The target is a prophage protein from Ralstonia, or possibly one domain of it. Its site is a mostly helical surface, with nonpolar side chains in the middle and charged ones toward the edge. The binder is a helical miniprotein of 91 residues.

Target sequence: MRLVTMEQWDAFSALMEEIHEAMGKMIPIVQGLAVLAANVDPMDPAQESIPINALRAGAEVKKQAEELMERFEVMARICTGEKRKPGESLMEFIERFGAMDEGEIHGAMARNGVRLVGRRK

Starting binder sequence: MSEKEEKRKELIRQIIHFGKDSADKFFKIYFSDEEIEEAKKLYDEFEENIDNKEKSIEILKKLLDIDKKKFKESGYDTELLDLLEKVLDNL

Folding the sequences together gives this model.
């Protein structure tokens, strides 16, 4: 039986919300880069660096979103014992986990020998 | 084709790749496979029409409409997407 603290569980529970927020911000970033591509002349010396810097900034935000997804996989394994299935992508794993209700999550924890311990005080 | 034109074409390819890669990797949490494929087709159309400002703006508005509809259905704030649409309206 592996024990999980309430602090670990709270951090894990917050990750799904953080991933949704990060993905929600990625959508306007992608659209904004496309708008920029339509409207900036990179041949103009005053504008030459704008699309390059915007793409670089977008790539950094994308990298941070990818790191959140990787952290989710680690925390899900720690907190519930669940692992990616053979051939399952990381996004498919996150989706599958997000579709699980509380009973399904508790069932996975029980099957994997994981128990949440601790108090809210 | 000049070195600067090749650089511009490469930047556009990178932006389109960024959008399509993001859709494949992340947006499945919000969108169906059909919606993602529709968006990818619109990104291809945008790339094909990048030199036609009026047509490329029309394509970008279609992409924004897809995202705004999903955000409204999900109860999410559309403020940033509305801002981008206003930018397009003033071009």
């Amino acid at each position: 039986m592996r024990l999980v603290t309430m602090e670990q569980w709270d951090a894990f529970s917050a990750l799904m919300e953080e991933i949704h927020e990060a993905m929600g911000k990625m959508i306007p970033i992608v659209q904004g880069l496309a708008v920029l591509a339509a409207n900036v002349d990179p041949m103009d010396p005053a504008q030459e660096s704008i699309p390059i810097n915007a793409l670089r900034a977008g790539a950094e935000v994308k990298k941070q979103a990818e790191e959140l997804m990787e952290r989710f996989e680690v925390m899900a394994r720690i907190c519930t014992g669940e692992k990616r299935k053979p051939g399952e992508s990381l996004m498919e794993f996150i989706e599958r986990f997000g579709a699980m209700d509380e009973g399904e999550i508790h069932g996975a924890m029980a099957r994997n020998g994981v128990r949440l311990v601790g108090r809210r005080k | 084709m000049s070195e600067k034109e090749e650089k511009r074409k490469e930047l556009i390819r990178q932006i389109i790749h960024f959008g399509k890669d993001s859709a494949d990797k992340f947006f499945k949490i919000y969108f169906s496979d059909e919606e993602i494929e529709e968006a990818k087709k619109l990104y291809d159309e945008f790339e094909e029409n990048i030199d036609n400002k009026e047509k490329s703006i029309e394509i970008l508005k279609k992409l924004l409409d897809i995202d705004k509809k999903k955000f409204k259905e999900s109860g999410y704030d559309t403020e940033l997407l509305d801002l981008l649409e206003k930018v397009l309206d003033n071009l």

Every structure and binding outcome here is computed, not measured. Each mutant is made from the best design so far, called the reference, and compared with it. Mutations always refer to the binder.

Binder K7, in helix 1, has no steady contact with the target. Does K7R leave binding better or worse than in the starting design?

Prediction: Neither; binding looks about equal. The arginine forms a salt bridge with target E48, but exposed ion pairs compete with water and may add little. The starting design remains the reference.

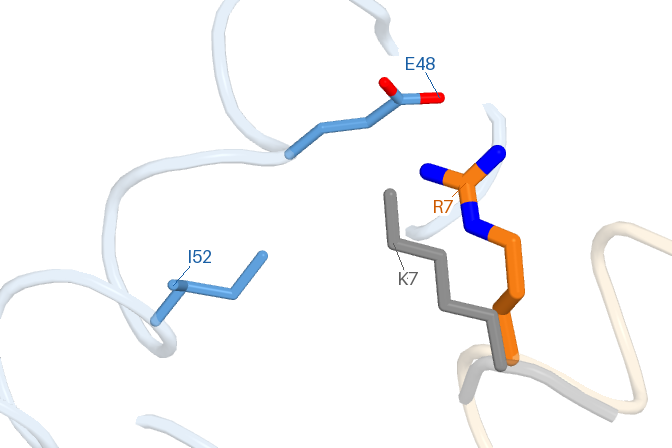
K7R near target E48 and I52, with the old side chain gray, the new one orange and target residues blue. Dashes in these pictures mark polar contacts in a single prediction; the description keeps to bonds found in a majority of the models.

Binder I15, in helix 1, rests against target L33. What does I15E do to complex formation?

Prediction: Complex formation is strongly disfavoured, and the mutant cannot be placed reliably on the target. The likely cause is the cost of burying a carboxylate against a nonpolar surface. I15 stays.

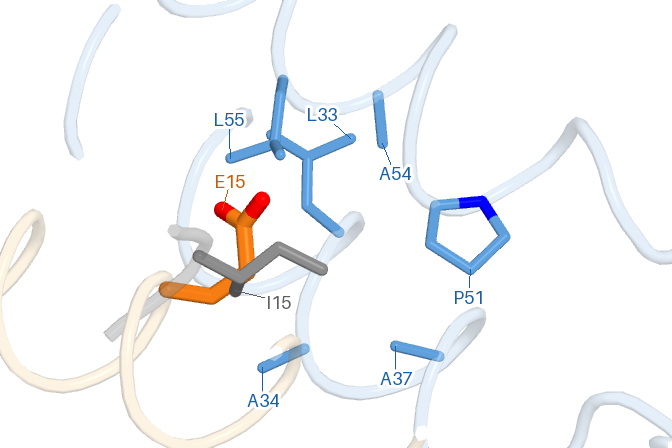
I15E with target L33, A34, A37, P51, A54 and L55.

Binder S22, in helix 1, only grazes target M26, V30 and K62. Is S22V an improvement or a regression?

Prediction: An improvement. Valine fits against target M26 and V30, while binder F27 loses its contacts with both. A small nonpolar group probably fills this space better than a hydroxyl. The mutant becomes the reference.

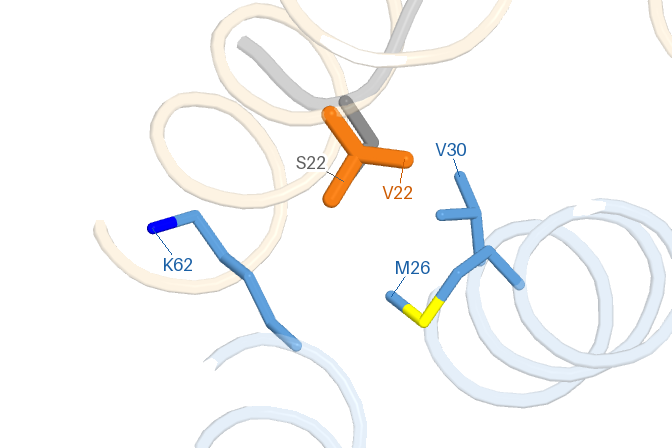
S22V with target M26, V30 and K62.

In helix 1, binder R8 touches target P42, binder Q14 touches target L55, and binder A23 has no steady partner. Binder F26 lies against target M23, K62, A65, E66 and M69. What is the expected effect of R8Y, Q14E, A23I and F26Y together?

Prediction: They are expected to enhance binding. Binder Y8 contacts target V40 and P42 and hydrogen bonds to the backbone of A37 and V40. Binder Y26 sits among target M23, E66, M69 and M91, with a hydrogen bond to E66. Binder E14 and I23 merely brush target L55 and V30, respectively. The tyrosines offer a plausible explanation, combining packing with hydrogen bonding, but no mutation can be credited separately. All four enter the reference.

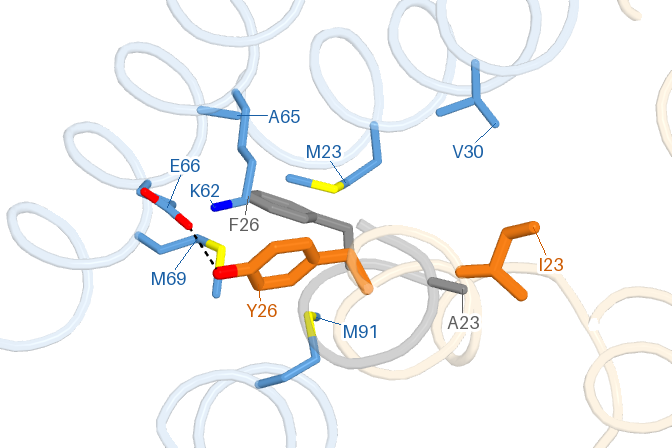
F26Y and A23I with target M23, V30, K62, A65, E66, M69 and M91.

Binder Y43, in helix 2, touches target V30 and A34 and hydrogen bonds to the V30 backbone. Does Y43Q make the binder less effective?

Prediction: No; it is about equally effective. Glutamine makes no steady target contact, and contacts along helix 1 shift, with both gains and losses. The tyrosine's interactions appear dispensable, though the reference retains it.

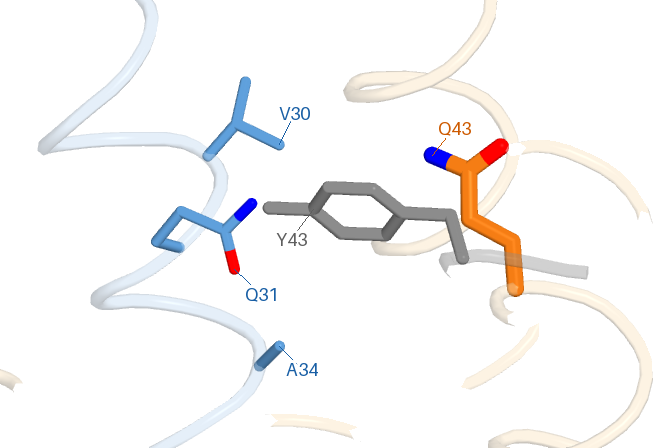
Y43Q with target V30, Q31 and A34.

Binder F46, also in helix 2, leans on target A34. For binding, is F46V one to keep or toss?

Prediction: Toss; binding worsens. Valine makes no steady contact, and the salt bridge between binder D21 and target K62 also disappears. Reaching a partner as small as alanine probably takes a longer side chain.

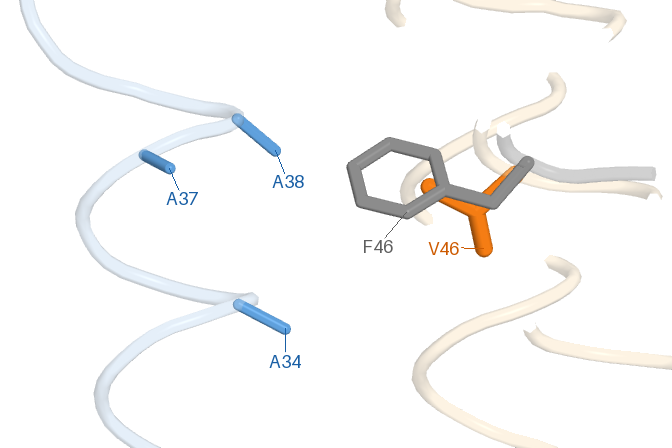
F46V with target A34, A37 and A38.

Binder G19, in helix 1, makes only glancing contact with target V30. Does G19L leave binding better or worse?

Prediction: Much worse, although leucine touches target V30, L33 and A34. Binder F18 loses target M26, and binder Y43 loses target A34. The added bulk probably crowds a place where the helices approach closely, so new contacts need not mean a better fit. G19 stays.

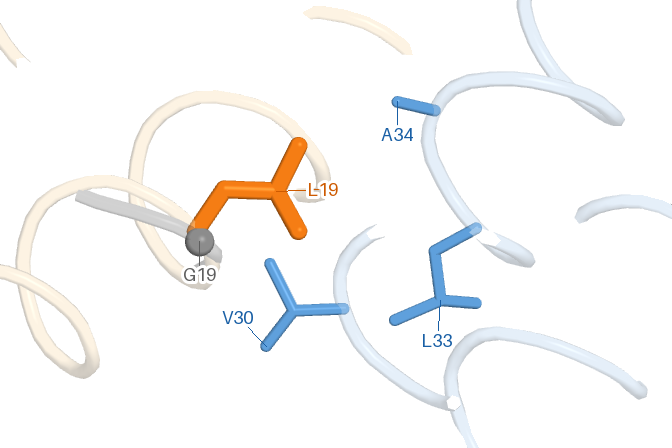
G19L with target V30, L33 and A34.

Binder F27, in helix 1, contacts target M26, I27 and V30. How does F27Y affect complex formation?

Prediction: Complex formation is favoured. Tyrosine holds only the contact with target I27, while binder F71 gains one with target P28. No hydrogen bond from the new hydroxyl to the target appears, so the contacts do not readily explain the gain. Y27 joins the reference.

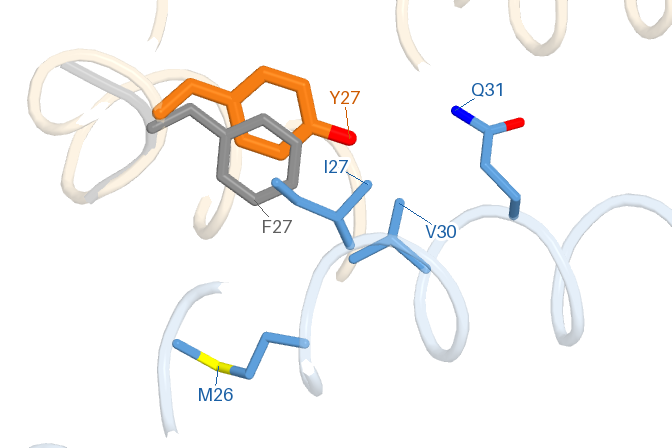
F27Y with target M26, I27, V30 and Q31.

Binder S32 sits in the loop after helix 1, without a steady target contact. Is S32T an improvement or a regression?

Prediction: Neither; it performs on par. Threonine also stays clear of the target, so its extra methyl group presumably has nothing to act on. The reference is unchanged.

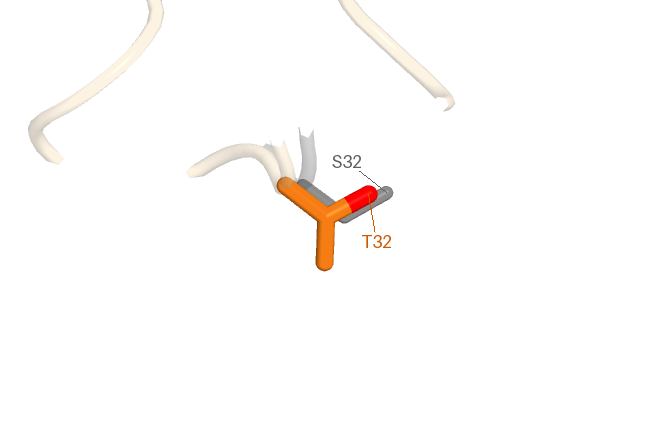
S32T, with no target residue close enough to draw.

Binder E79, in helix 4, has no steady partner on the target. What effect is expected from E79K?

Prediction: Essentially no effect on binding. Lysine finds no partner either, suggesting that this position is too far from the target for a charge reversal to matter. E79 stays.

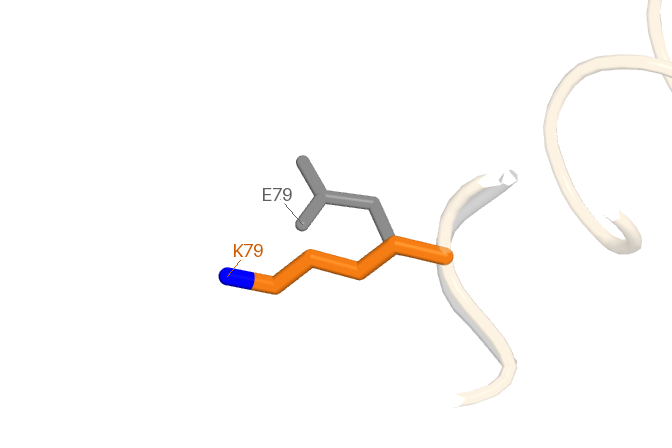
E79K, with no target residue within drawing range.

Binder K28, in helix 1, lies against target M91 and E95 and forms a salt bridge with E95. Does K28Q make the binder less effective?

Prediction: No; it is about as effective. Glutamine touches the same residues and hydrogen bonds to target E95. A long polar side chain seems sufficient here, charged or not. The reference keeps K28.

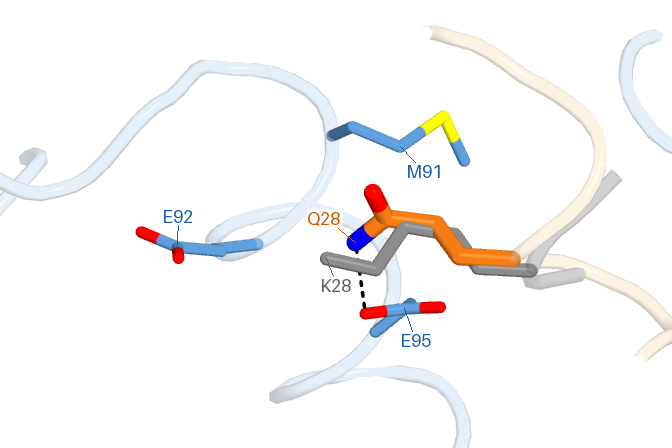
K28Q with target M91, E92 and E95.

Binder I29, near the end of helix 1, nestles against target H20, M23 and M91. Keep or toss I29P?

Prediction: Toss; binding worsens. Proline contacts target M91, E92 and E95, leaving H20 and M23, and binder K28 loses its contacts with target M91 and E95. Proline has no backbone NH and restricts the chain's geometry, so it probably distorts this end of the helix.

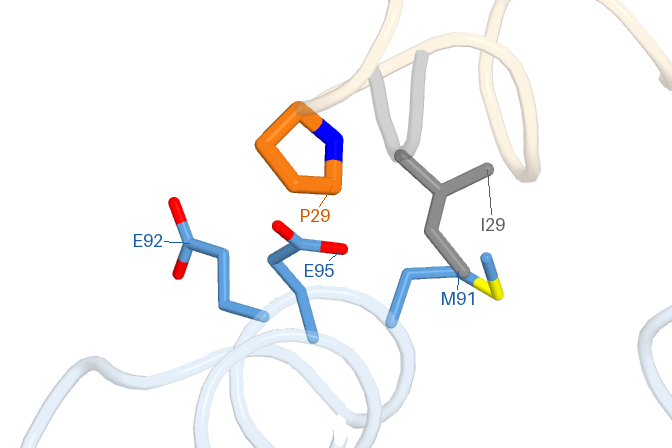
I29P with target M91, E92 and E95, the old binder laid onto the new pose.

Binder L88, in helix 4, rests on target V35. Does L88K leave binding better or worse?

Prediction: Worse. Lysine hardly reaches target V35, and binder F71 loses target P28. A flexible, charged side chain is probably a poor cover for this nonpolar spot. L88 stays.

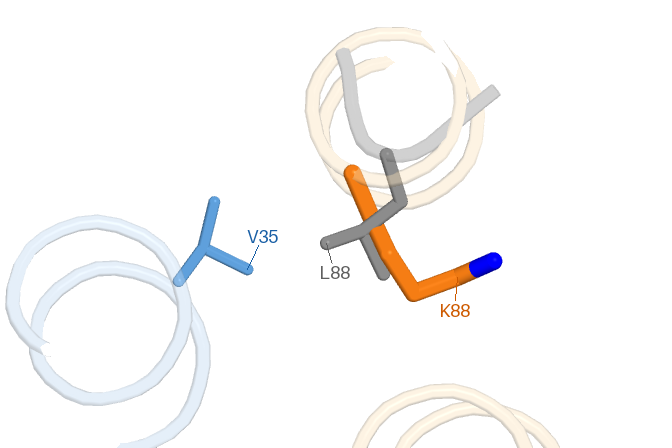
L88K with target V35.

Binder Y27, in helix 1, lies against target I27. What does Y27Q do to complex formation?

Prediction: Complex formation is strongly disfavoured. Glutamine still touches target I27, but binder F71 and L81 lose target P28 and Q31, respectively, and binder K28 loses its salt bridge to target E95. Since phenylalanine and tyrosine both fare better, an aromatic ring may support the surrounding packing. Y27 stays.

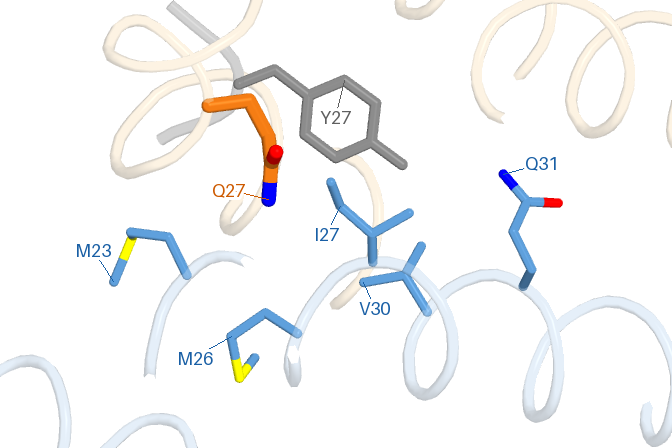
Y27Q with target M23, M26, I27, V30 and Q31.

In helix 1, binder L11 touches target P51 and I52, and binder F18 sits among target L33, L55, G58, A59 and K62. Binder Y43 in helix 2 touches target V30, and binder L80 in helix 4 touches target P28. Is combining L11P, F18H, Y43R and L80I an improvement or a regression?

Prediction: A large regression, with no dependable placement on the target. A proline within a helix and a more polar ring in a nonpolar pocket are both plausible causes, but their effects cannot be separated from the other changes. None is carried forward.

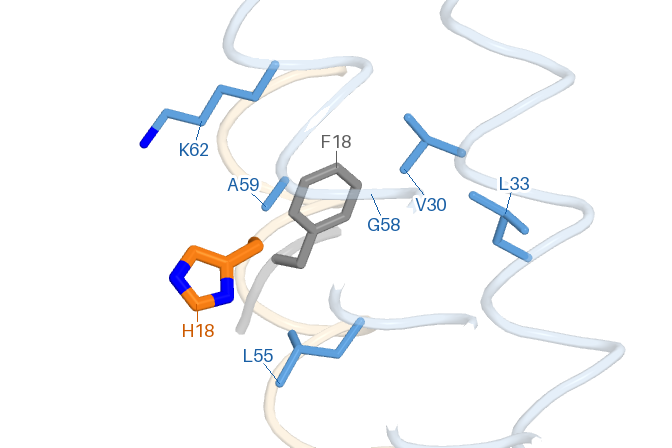
F18H with target V30, L33, L55, G58, A59 and K62.

Binder F18 occupies that pocket of target L33, L55, G58, A59 and K62. What is the expected effect of F18S alone?

Prediction: It is expected to diminish binding greatly. Serine makes no steady target contact, and small gains elsewhere do not compensate. The small target residues G58 and A59 leave room for a ring, and serine probably leaves that space empty. F18 stays.

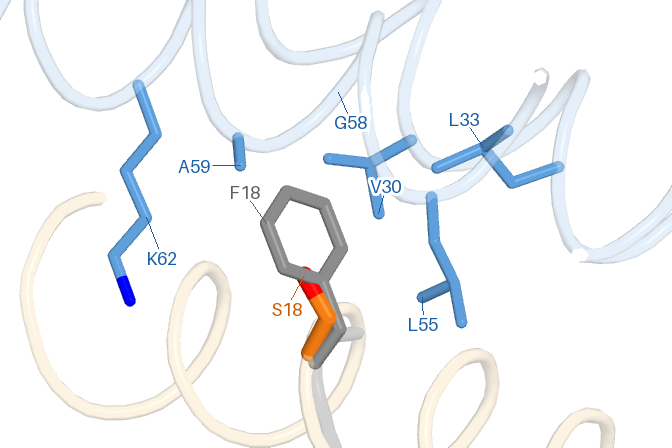
F18S with target V30, L33, L55, G58, A59 and K62.

Binder A39, in helix 2, has no steady contact with the target. Does A39Q make the binder less effective?

Prediction: No, more effective. Glutamine makes no steady target contact either. Elsewhere, the backbone of binder L63 gains a hydrogen bond to target Q31, and binder F31 loses target I27. The effect may be indirect, and these contacts do not establish a cause. Q39 joins the reference.

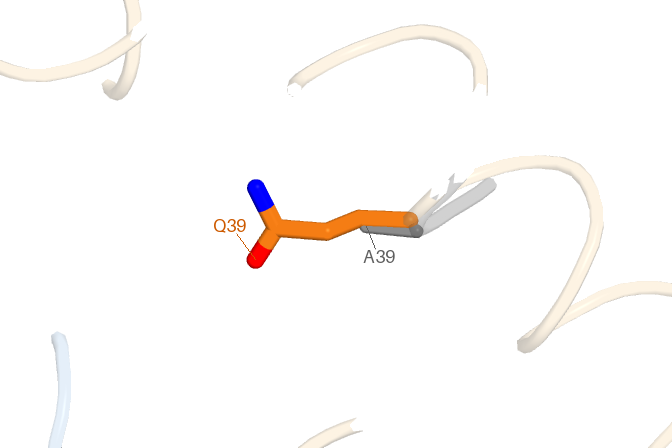
A39Q, with no target residue near enough to draw.

Binder Y26, in helix 1, contacts target M23, K62, E66, M69 and M91 and hydrogen bonds to E66. Keep or toss Y26R?

Prediction: Toss; binding worsens sharply. Arginine touches only target M23 and forms no salt bridge with the nearby E66. Binder F18 and V22 also lose target A59 and K62, respectively. This methionine-rich surface probably suits a ring, whether phenylalanine or tyrosine, better than a flexible cation.

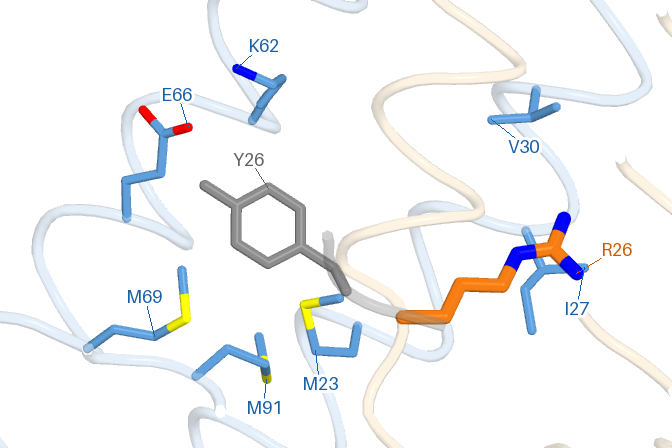
Y26R with target M23, I27, V30, K62, E66, M69 and M91.

The best design overall carries R8Y, Q14E, S22V, A23I, F26Y, F27Y and A39Q. It is predicted to bind far better than the starting design, with a confidently modelled interface.

Final binder sequence: MSEKEEKYKELIREIIHFGKDVIDKYYKIYFSDEEIEEQKKLYDEFEENIDNKEKSIEILKKLLDIDKKKFKESGYDTELLDLLEKVLDNL

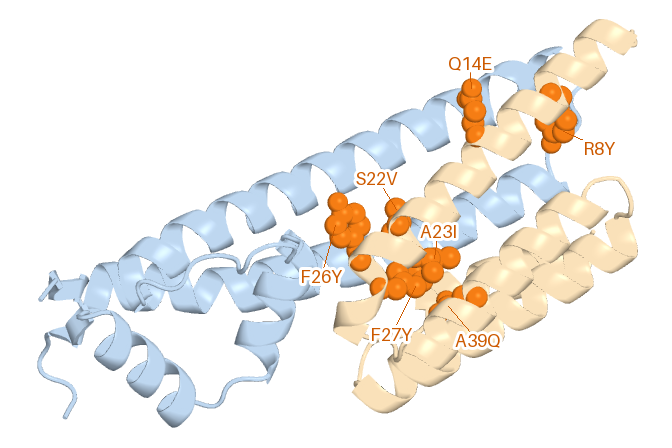
The whole final complex, with the target pale blue, the binder pale orange and side chains that differ from the start as orange spheres.

For this target, the predictions favor a closely fitted, largely nonpolar face on binder helix 1. Binder position 18 calls for a large hydrophobic ring in the pocket by target L55, G58 and A59. Position 26 suits an aromatic ring among the target's methionines, and position 27 suits one against target I27, with tyrosine preferred at 27. Binder I15, V22 and I29 supply aliphatic packing against target L33, M26 and V30, and H20 and M23, respectively, while G19 appears to leave necessary room. On the other helices, the predictions favor the reach of binder F46 toward target A34 and the nonpolar L88 against target V35.

Binder Y8 and Y26 add hydrogen bonds, though their benefit is seen only within a group of mutations, and Q39 is favored for no clear reason. Binder positions 7, 28, 32, 43 and 79 tolerate the single substitutions tried, and neither adding a salt bridge at 7 nor replacing one at 28 changes predicted binding appreciably. The predictions argue against charge at binder positions 15, 26 and 88, bulk at 19, small side chains at 18 and 46, loss of the ring at 27, and proline at 29.